Engineer: What surface does the binder cover on this target, a VCBS repeat-containing protein from Alphaproteobacteria?

The target sequence is MQPALGFAVILVLTAPAHARSDIATDLVNLEIAEGCGKAGGRIEPAAAIERDLTGDGLADLVISHEGISCAGGGESSFCGQLCSIKFFVRRGERLELDHELLGRGMTVGAGAIPPINMYAAGGRPGAVKWNGTTFAPANQSARARRGSGP

The starting binder, a minibinder, is NPPPLPPGFDELLDELARIFGLDRDQLLRLFQRRARRNRGRNSREEYEEYFEAMEELLRMLEEQFNQFQDDPDDPEFRRRVEEFERRLERLR

Predicted complex (target, then binder):
């Protein structure tokens, strides 16, 4: 005879940081080394996103230098008014650099082919998105509708 | 210990900074990274890796401008970019 005390096992699904693939880790380490020199540094998880960005089921990679902190206490040398943001596309066993932009506040949105949002000079918001061939302005169709009038 | 810039490239970087309203020293670092990446590619001509790096930097900056500007077809902007390209080619 036992009272049924239900333990609710709350499965805390901490999203295990998907361990970065070896090639993505190598690219992140290269960007840190280029941005920080021999002193080295570290990168915030949100600044190195390994995720399908093209809708092909293969994980791609976005690296934002804004999220790199150099061991000397400074930011990456590829930051100034804006920071380098690099987009790598998975092609077979390789991640190939497709695009580089300058921005701050980089985030990756939702969806199968997500927008990658950032702020450009003057604080202007913008986004890029895979168009089937390259990363291109995400709001280009919306801008064209506005510019063409009624 | 970065290598020295080819003759005339300081002025080109100054002009890029003016055209795009960006930090000249940041542009220098972006340029040098591209030149370094290009250096091992069997260039047959002196400084070809630097000219390639400058063209790559210009293309990146044009895409940046087109993404975030209300009028990417501004004739004054296009004129300044075309003058820059002519100046770059004269140095080659």
């Amino acid at each position: 005879m036992q009272p049924a005390l239900g333990f609710a096992v709350i499965l805390v699904l901490t999203a295990p940081a998907h361990a970065r693939s070896d090639i993505a880790t190598d690219l992140v380490n290269l960007e840190i080394a280029e941005g920080c020199g021999k002193a080295g540094g570290r990168i915030e998880p949100a600044a190195a996103i390994e995720r399908d960005l093209t809708g092909d089921g293969l994980a791609d990679l976005v690296i934002s230098h804004e999220g790199i902190s150099c061991a000397g206490g400074g930011e990456s040398s590829f930051c100034g008014q804006l920071c380098s943001i690099k987009f790598f596309v998975r092609r077979g066993e390789r991640l190939e650099l497709d695009h580089e932009l300058l921005g701050r506040g980089m985030t990756v949105g939702a969806g199968a082919i997500p927008p990658i949002n950032m702020y450009a000079a003057g604080g202007r918001p913008g986004a890029v998105k895979w168009n089937g061939t390259t990363f291109a302005p995400a709001n280009q169709s919306a801008r064209a509708r506005r510019g063409s009038g009624p | 210990n970065p290598p020295p810039l080819p003759p005339g490239f300081d002025e080109l970087l100054d002009e890029l900074a003016r055209i795009f309203g960006l930090d000249r020293d940041q542009l220098l670092r972006l340029f040098q990274r591209r030149a370094r990446r290009n250096r091992g590619r069997n260039s047959r001509e002196e400084y070809e890796e630097y000219f390639e790096a400058m063209e790559e930097l210009l293309r990146m900056l044009e895409e940046q401008f087109n993404q975030f500007q209300d009028d990417p077809d501004d004739p004054e902007f296009r004129r300044r970019v075309e003058e820059f390209e002519r100046r770059l080619e004269r140095l080659r």

Analyst: It covers a patch of strands with exposed hydrophobic side chains, an adjoining loop and the acidic side of a helix, using mainly its own second and third helices. The structures and every change in binding discussed here come from prediction, not measurement.

Engineer: What happens with glutamate 63 to phenylalanine, in the binder's third helix?

Analyst: Predicted affinity is essentially unchanged, so the starting design remains the current lead. Glu63 rests against the target's His99. The ring keeps that contact and reaches the target's Leu101, Val128, Phe135, Ala136 and Pro137. An aromatic group seems suited to these mostly nonpolar neighbors, but the added contact brings no clear benefit here.

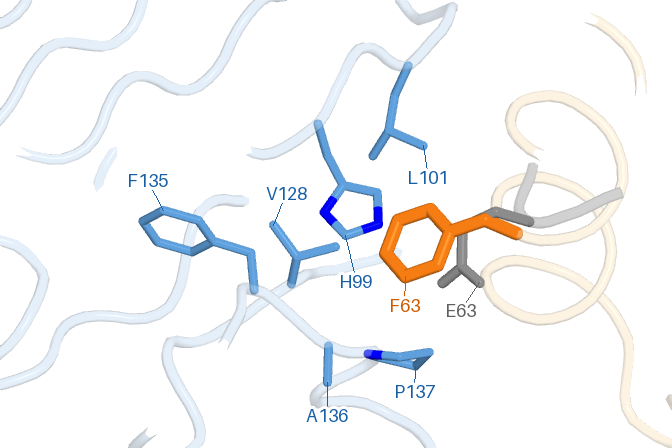
Glutamate 63 to phenylalanine near the target's His99, Leu101, Val128 and Phe135, with the old side chain gray, the new one orange and target residues blue. Here and below, any dashes link polar atoms that lie close in one sampled model; the text follows the consensus of the predictions, so the two can differ.

Engineer: And leucine 30 to isoleucine, in the second helix?

Analyst: Predicted affinity decreases sharply, and the mutation is dropped. Leu30 spans the target's Phe78 and Leu102, whereas isoleucine reaches only Leu102. Both side chains are equally large, but isoleucine branches nearer the backbone, and losing Phe78 may be costly in this setting.

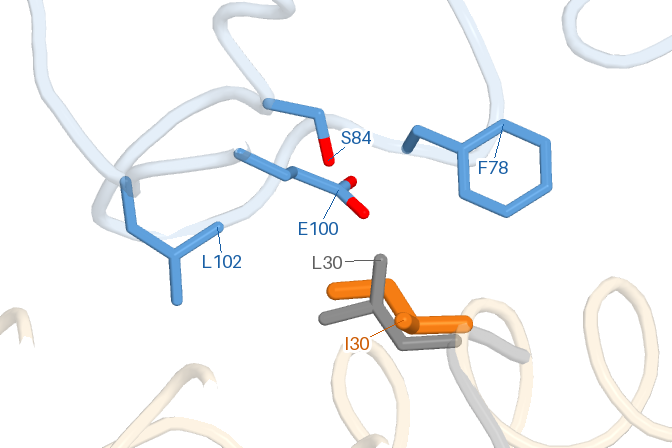
Leucine 30 to isoleucine beside the target's Phe78, Glu100 and Leu102.

Engineer: How about leucine 22 to lysine with glutamine 64 to isoleucine?

Analyst: The calculation strongly disfavors the pair and gives no reliable placement for the binder, so the new contacts are unknown. In the current lead, Leu22 sits in a loop grazing the target's Gln81, Leu82 and Leu102, while Gln64, in the third helix, hydrogen-bonds to the Leu102 backbone. Lysine brings charge toward nonpolar residues, and isoleucine's side chain cannot hydrogen-bond. Either could be responsible, and neither is kept.

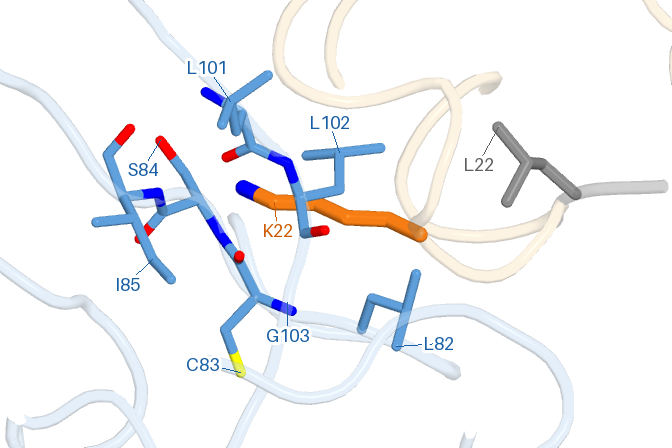
Leucine 22 to lysine, laid onto the earlier design's pose, near the target's Leu82, Leu101 and Leu102.

Engineer: What does glutamine 67 to valine do?

Analyst: Predicted affinity increases, and this design becomes the current lead. Gln67, in the third helix, hydrogen-bonds to the backbone of the target's Ala127 and touches Pro137. Valine gives up that bond and nestles against the target's Leu101, Gly126 and Val128, while the binder's Phe68 gains contact with the target's Tyr119. Covering this nonpolar spot appears to be worth more than the hydrogen bond.

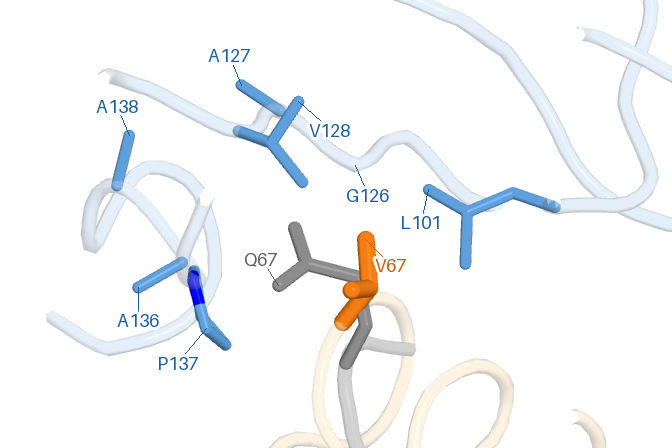
Glutamine 67 to valine among the target's Leu101, Gly126, Ala127, Val128 and Pro137.

Engineer: With Val67 in place, what about glutamine 26 to valine plus glutamate 63 to phenylalanine?

Analyst: The calculation favors this design, which takes over as the current lead. In the second helix, Gln26 hydrogen-bonds to the backbone of the target's Phe78 and Leu82; valine instead makes nonpolar contact with Phe78 and Cys79, and still touches Leu102. Phe63 lies against the target's His99, Leu101, Val128 and Phe135, where glutamate only brushed His99 and Leu101. The binder's Met60 loses contact with Leu102. Phe63 alone made little difference earlier, but that was without Val67, so the gain could come from either mutation or both.

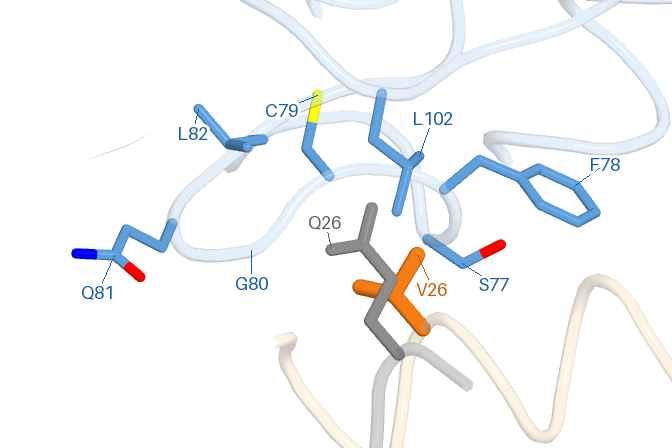
Glutamine 26 to valine beside the target's Phe78, Cys79, Leu82 and Leu102.

Engineer: How do leucine 22 to glutamine and proline 72 to arginine fare together?

Analyst: Predicted affinity holds about level, and the current lead stays. Both are loop positions. Gln22 only skims the target's Leu102, which leucine leans on, while Arg72 reaches the target's Pro137, where proline merely grazed Gln140. The effects may be small or may cancel.

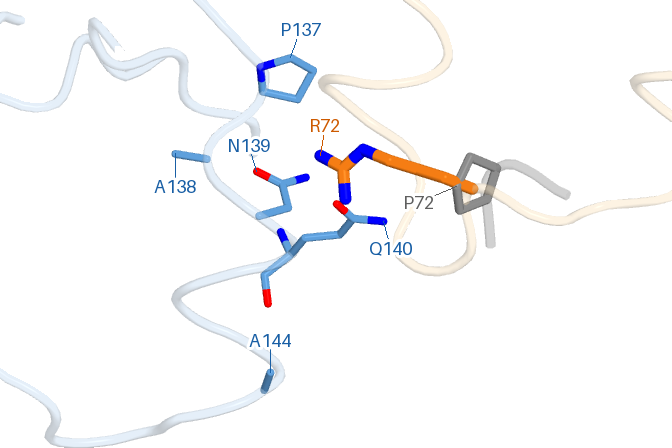
Proline 72 to arginine near the target's Pro137 and Gln140.

Engineer: And leucine 5 to valine?

Analyst: The calculation is indifferent, so Leu5 stays. Neither side chain makes lasting contact with the target from this loop near the binder's N-terminus, which probably explains it.

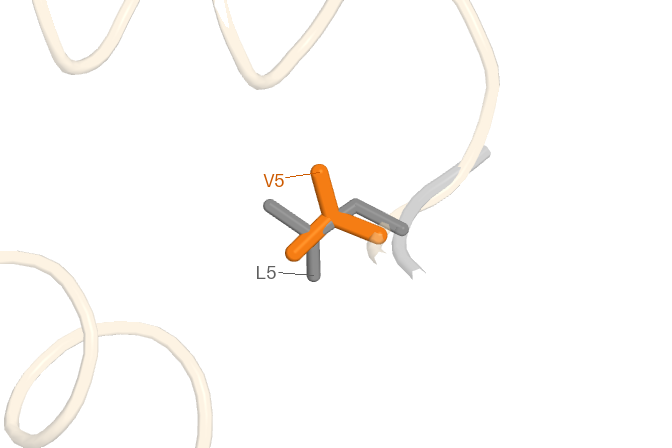
Leucine 5 to valine, with no target residue close enough to draw.

Engineer: What about leucine 27 to phenylalanine with arginine 34 to methionine, both in the second helix?

Analyst: Predicted affinity decreases, and both are discarded. Phe27 presses on the target's Leu102, which Leu27 hardly reaches, but the binder's Leu22 loses its contact there. Uncharged Met34 forfeits the salt bridge to the target's Glu100, although the binder's Arg33 picks one up. Crowding around Leu102 or the loss of a polar partner for Glu100 could be the cause; this design cannot separate them.

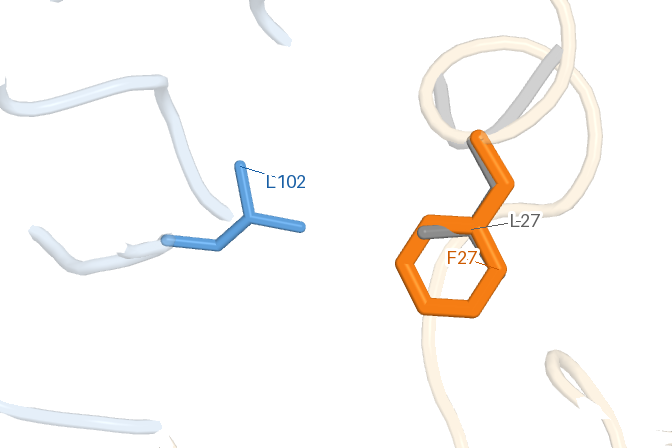
Leucine 27 to phenylalanine next to the target's Leu102.

Engineer: Suppose we take phenylalanine 63 to glycine and valine 67 to alanine?

Analyst: That is disfavored by the calculation, so Phe63 and Val67 remain. Gly63 has no steady hold on the target, and Ala67 keeps only the target's Pro137, leaving Leu101 and Val128 without these partners. The binder shifts, and its Asp23 and Arg29 find new hydrogen bonds to the target's backbone, apparently without making up the loss. Glycine also tends to destabilize helices, which may contribute.

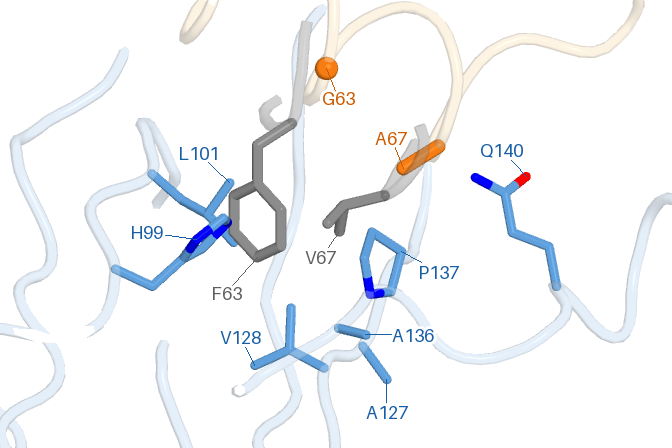
Phenylalanine 63 to glycine and valine 67 to alanine near the target's His99, Leu101, Val128 and Pro137.

Engineer: What comes of asparagine 66 to aspartate?

Analyst: There is no real change in predicted affinity, and the current lead stands. Asn66, in the third helix, has a backbone hydrogen bond with the target's Gln140; aspartate loses it and just brushes Pro137. That bond at the rim seems dispensable.

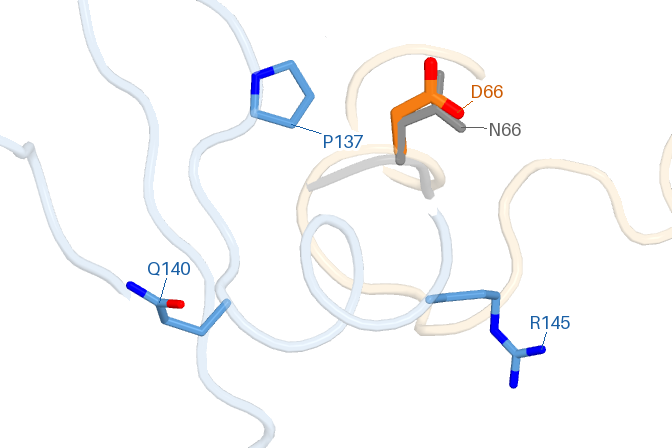
Asparagine 66 to aspartate near the target's Pro137, Gln140 and Arg145.

Engineer: And glutamate 85 to arginine?

Analyst: It is neither favored nor disfavored by the calculation, and is not adopted. This fourth-helix position stays clear of the target with either charge. The binder's Phe68 loses contact with the target's Arg124, as in the Gln22 and Asp66 designs, with no evident cost.

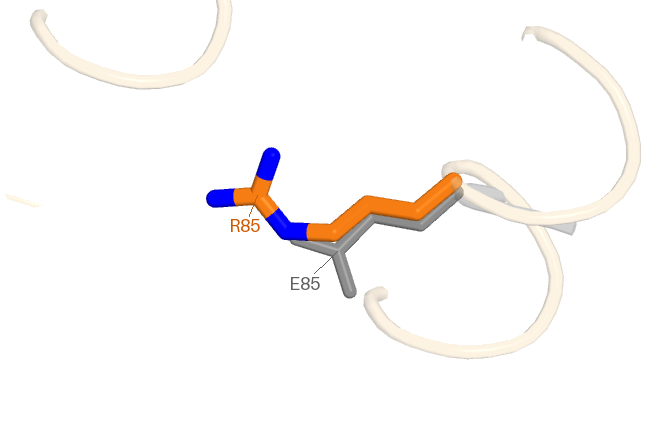
Glutamate 85 to arginine, with no target residue within drawing range.

Engineer: How does aspartate 25 to glutamate compare?

Analyst: Predicted affinity stays much the same, so Asp25 remains. Although it sits in the second helix, neither acid engages the target steadily. A backbone hydrogen bond appears between the binder's Gln69 and the target's Arg143, to no apparent advantage.

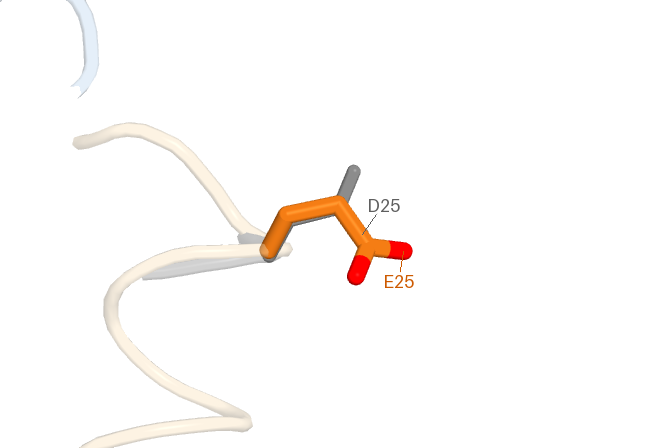
Aspartate 25 to glutamate, with no target residue near enough to show.

Engineer: What does leucine 30 to isoleucine do in the current lead?

Analyst: This time predicted affinity hardly moves, and Leu30 is retained. Isoleucine now keeps the target's Phe78 and lets go of Leu102, the reverse of before. Phe78 may be the more important partner, or Val26, Phe63 and Val67 may make the interface more forgiving. Either way, a mutation's effect can depend on the design that carries it.

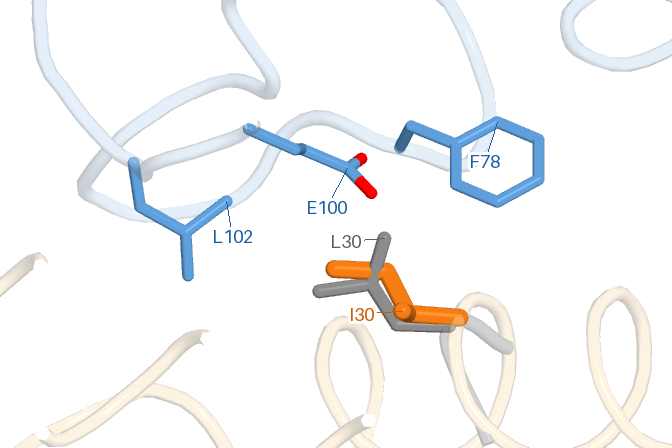
Leucine 30 to isoleucine in the current lead, near the target's Phe78, Glu100 and Leu102.

Engineer: And proline 72 to glutamate?

Analyst: The calculation finds little difference, leaving the current lead in place. Proline's faint contact with the target's Gln140 disappears, and glutamate finds no steady partner. With arginine also tolerated in the earlier pair, this loop position seems to have little charge preference.

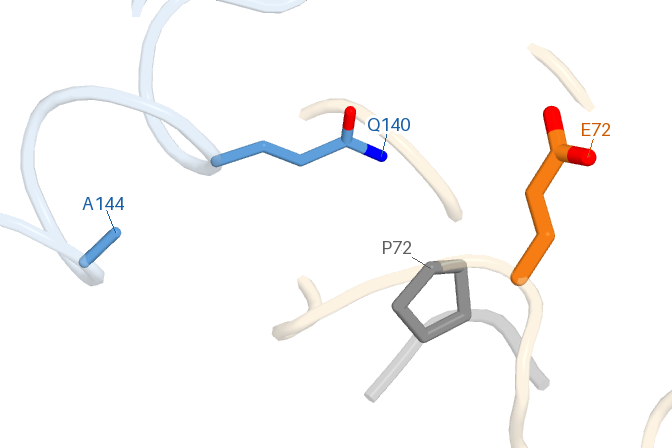
Proline 72 to glutamate near the target's Gln140 and Ala144.

Engineer: What about arginine 34 to tyrosine with phenylalanine 68 to tyrosine?

Analyst: Predicted affinity is about even, and neither is carried forward. Tyr34 replaces the salt bridge to the target's Glu100 with a hydrogen bond. Tyr68, in the third helix, keeps the ring's contacts with the target's Met118, Tyr119, Ala120, Pro125 and Gly126, loses Arg124, and adds a hydrogen bond to the Leu102 backbone. A neutral donor may suffice for Glu100, though one mutation could be masking the other.

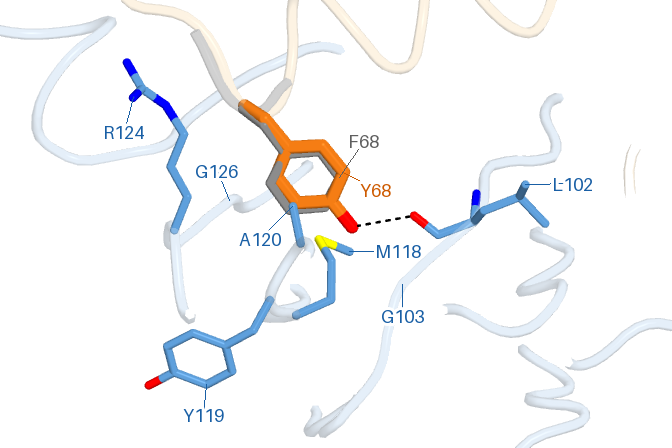
Phenylalanine 68 to tyrosine among the target's Leu102, Met118, Tyr119, Ala120 and Gly126.

Engineer: Which design is best overall?

Analyst: The one carrying Val26, Phe63 and Val67. Its predicted affinity is far above that of the start, and its interface is modelled with confidence.

Its sequence is NPPPLPPGFDELLDELARIFGLDRDVLLRLFQRRARRNRGRNSREEYEEYFEAMEELLRMLEFQFNVFQDDPDDPEFRRRVEEFERRLERLR

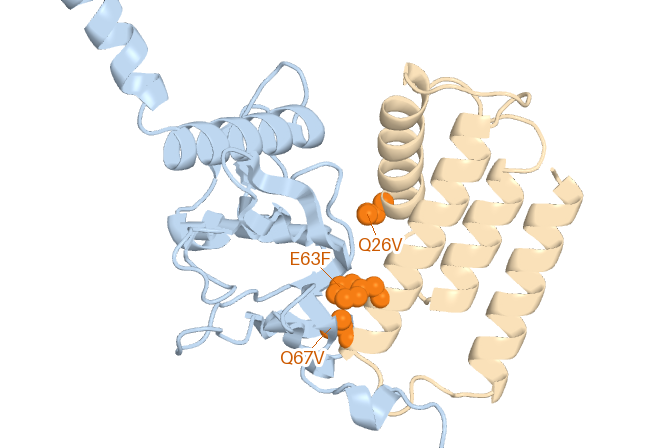
The whole final complex, with the target pale blue, the binder pale orange and the side chains that differ from the start as orange spheres.

Engineer: So what does this target want from a binder?

Analyst: The predictions favor nonpolar coverage of two neighboring areas. Over the target's Leu101 and Val128, they favor valine at binder position 67, the only gain traced to a single mutation, with phenylalanine at 63 alongside. Over the target's Phe78 and Leu102, they favor a design with valine at 26, and leucine is the safer choice at 30.

The best design also has an aromatic ring at 68 against the target's Met118 and Tyr119, Gln64 bonded to the Leu102 backbone, and arginines at 33, 34 and 36 facing the target's glutamates, though none of these is tested alone. Binder positions 5, 25, 66, 72 and 85 tolerate the substitutions tried.

The calculation argues against shrinking 63 and 67 together, against pairing Phe27 with Met34, and especially against pairing Lys22 with Ile64. Added contacts alone do not guarantee higher predicted affinity.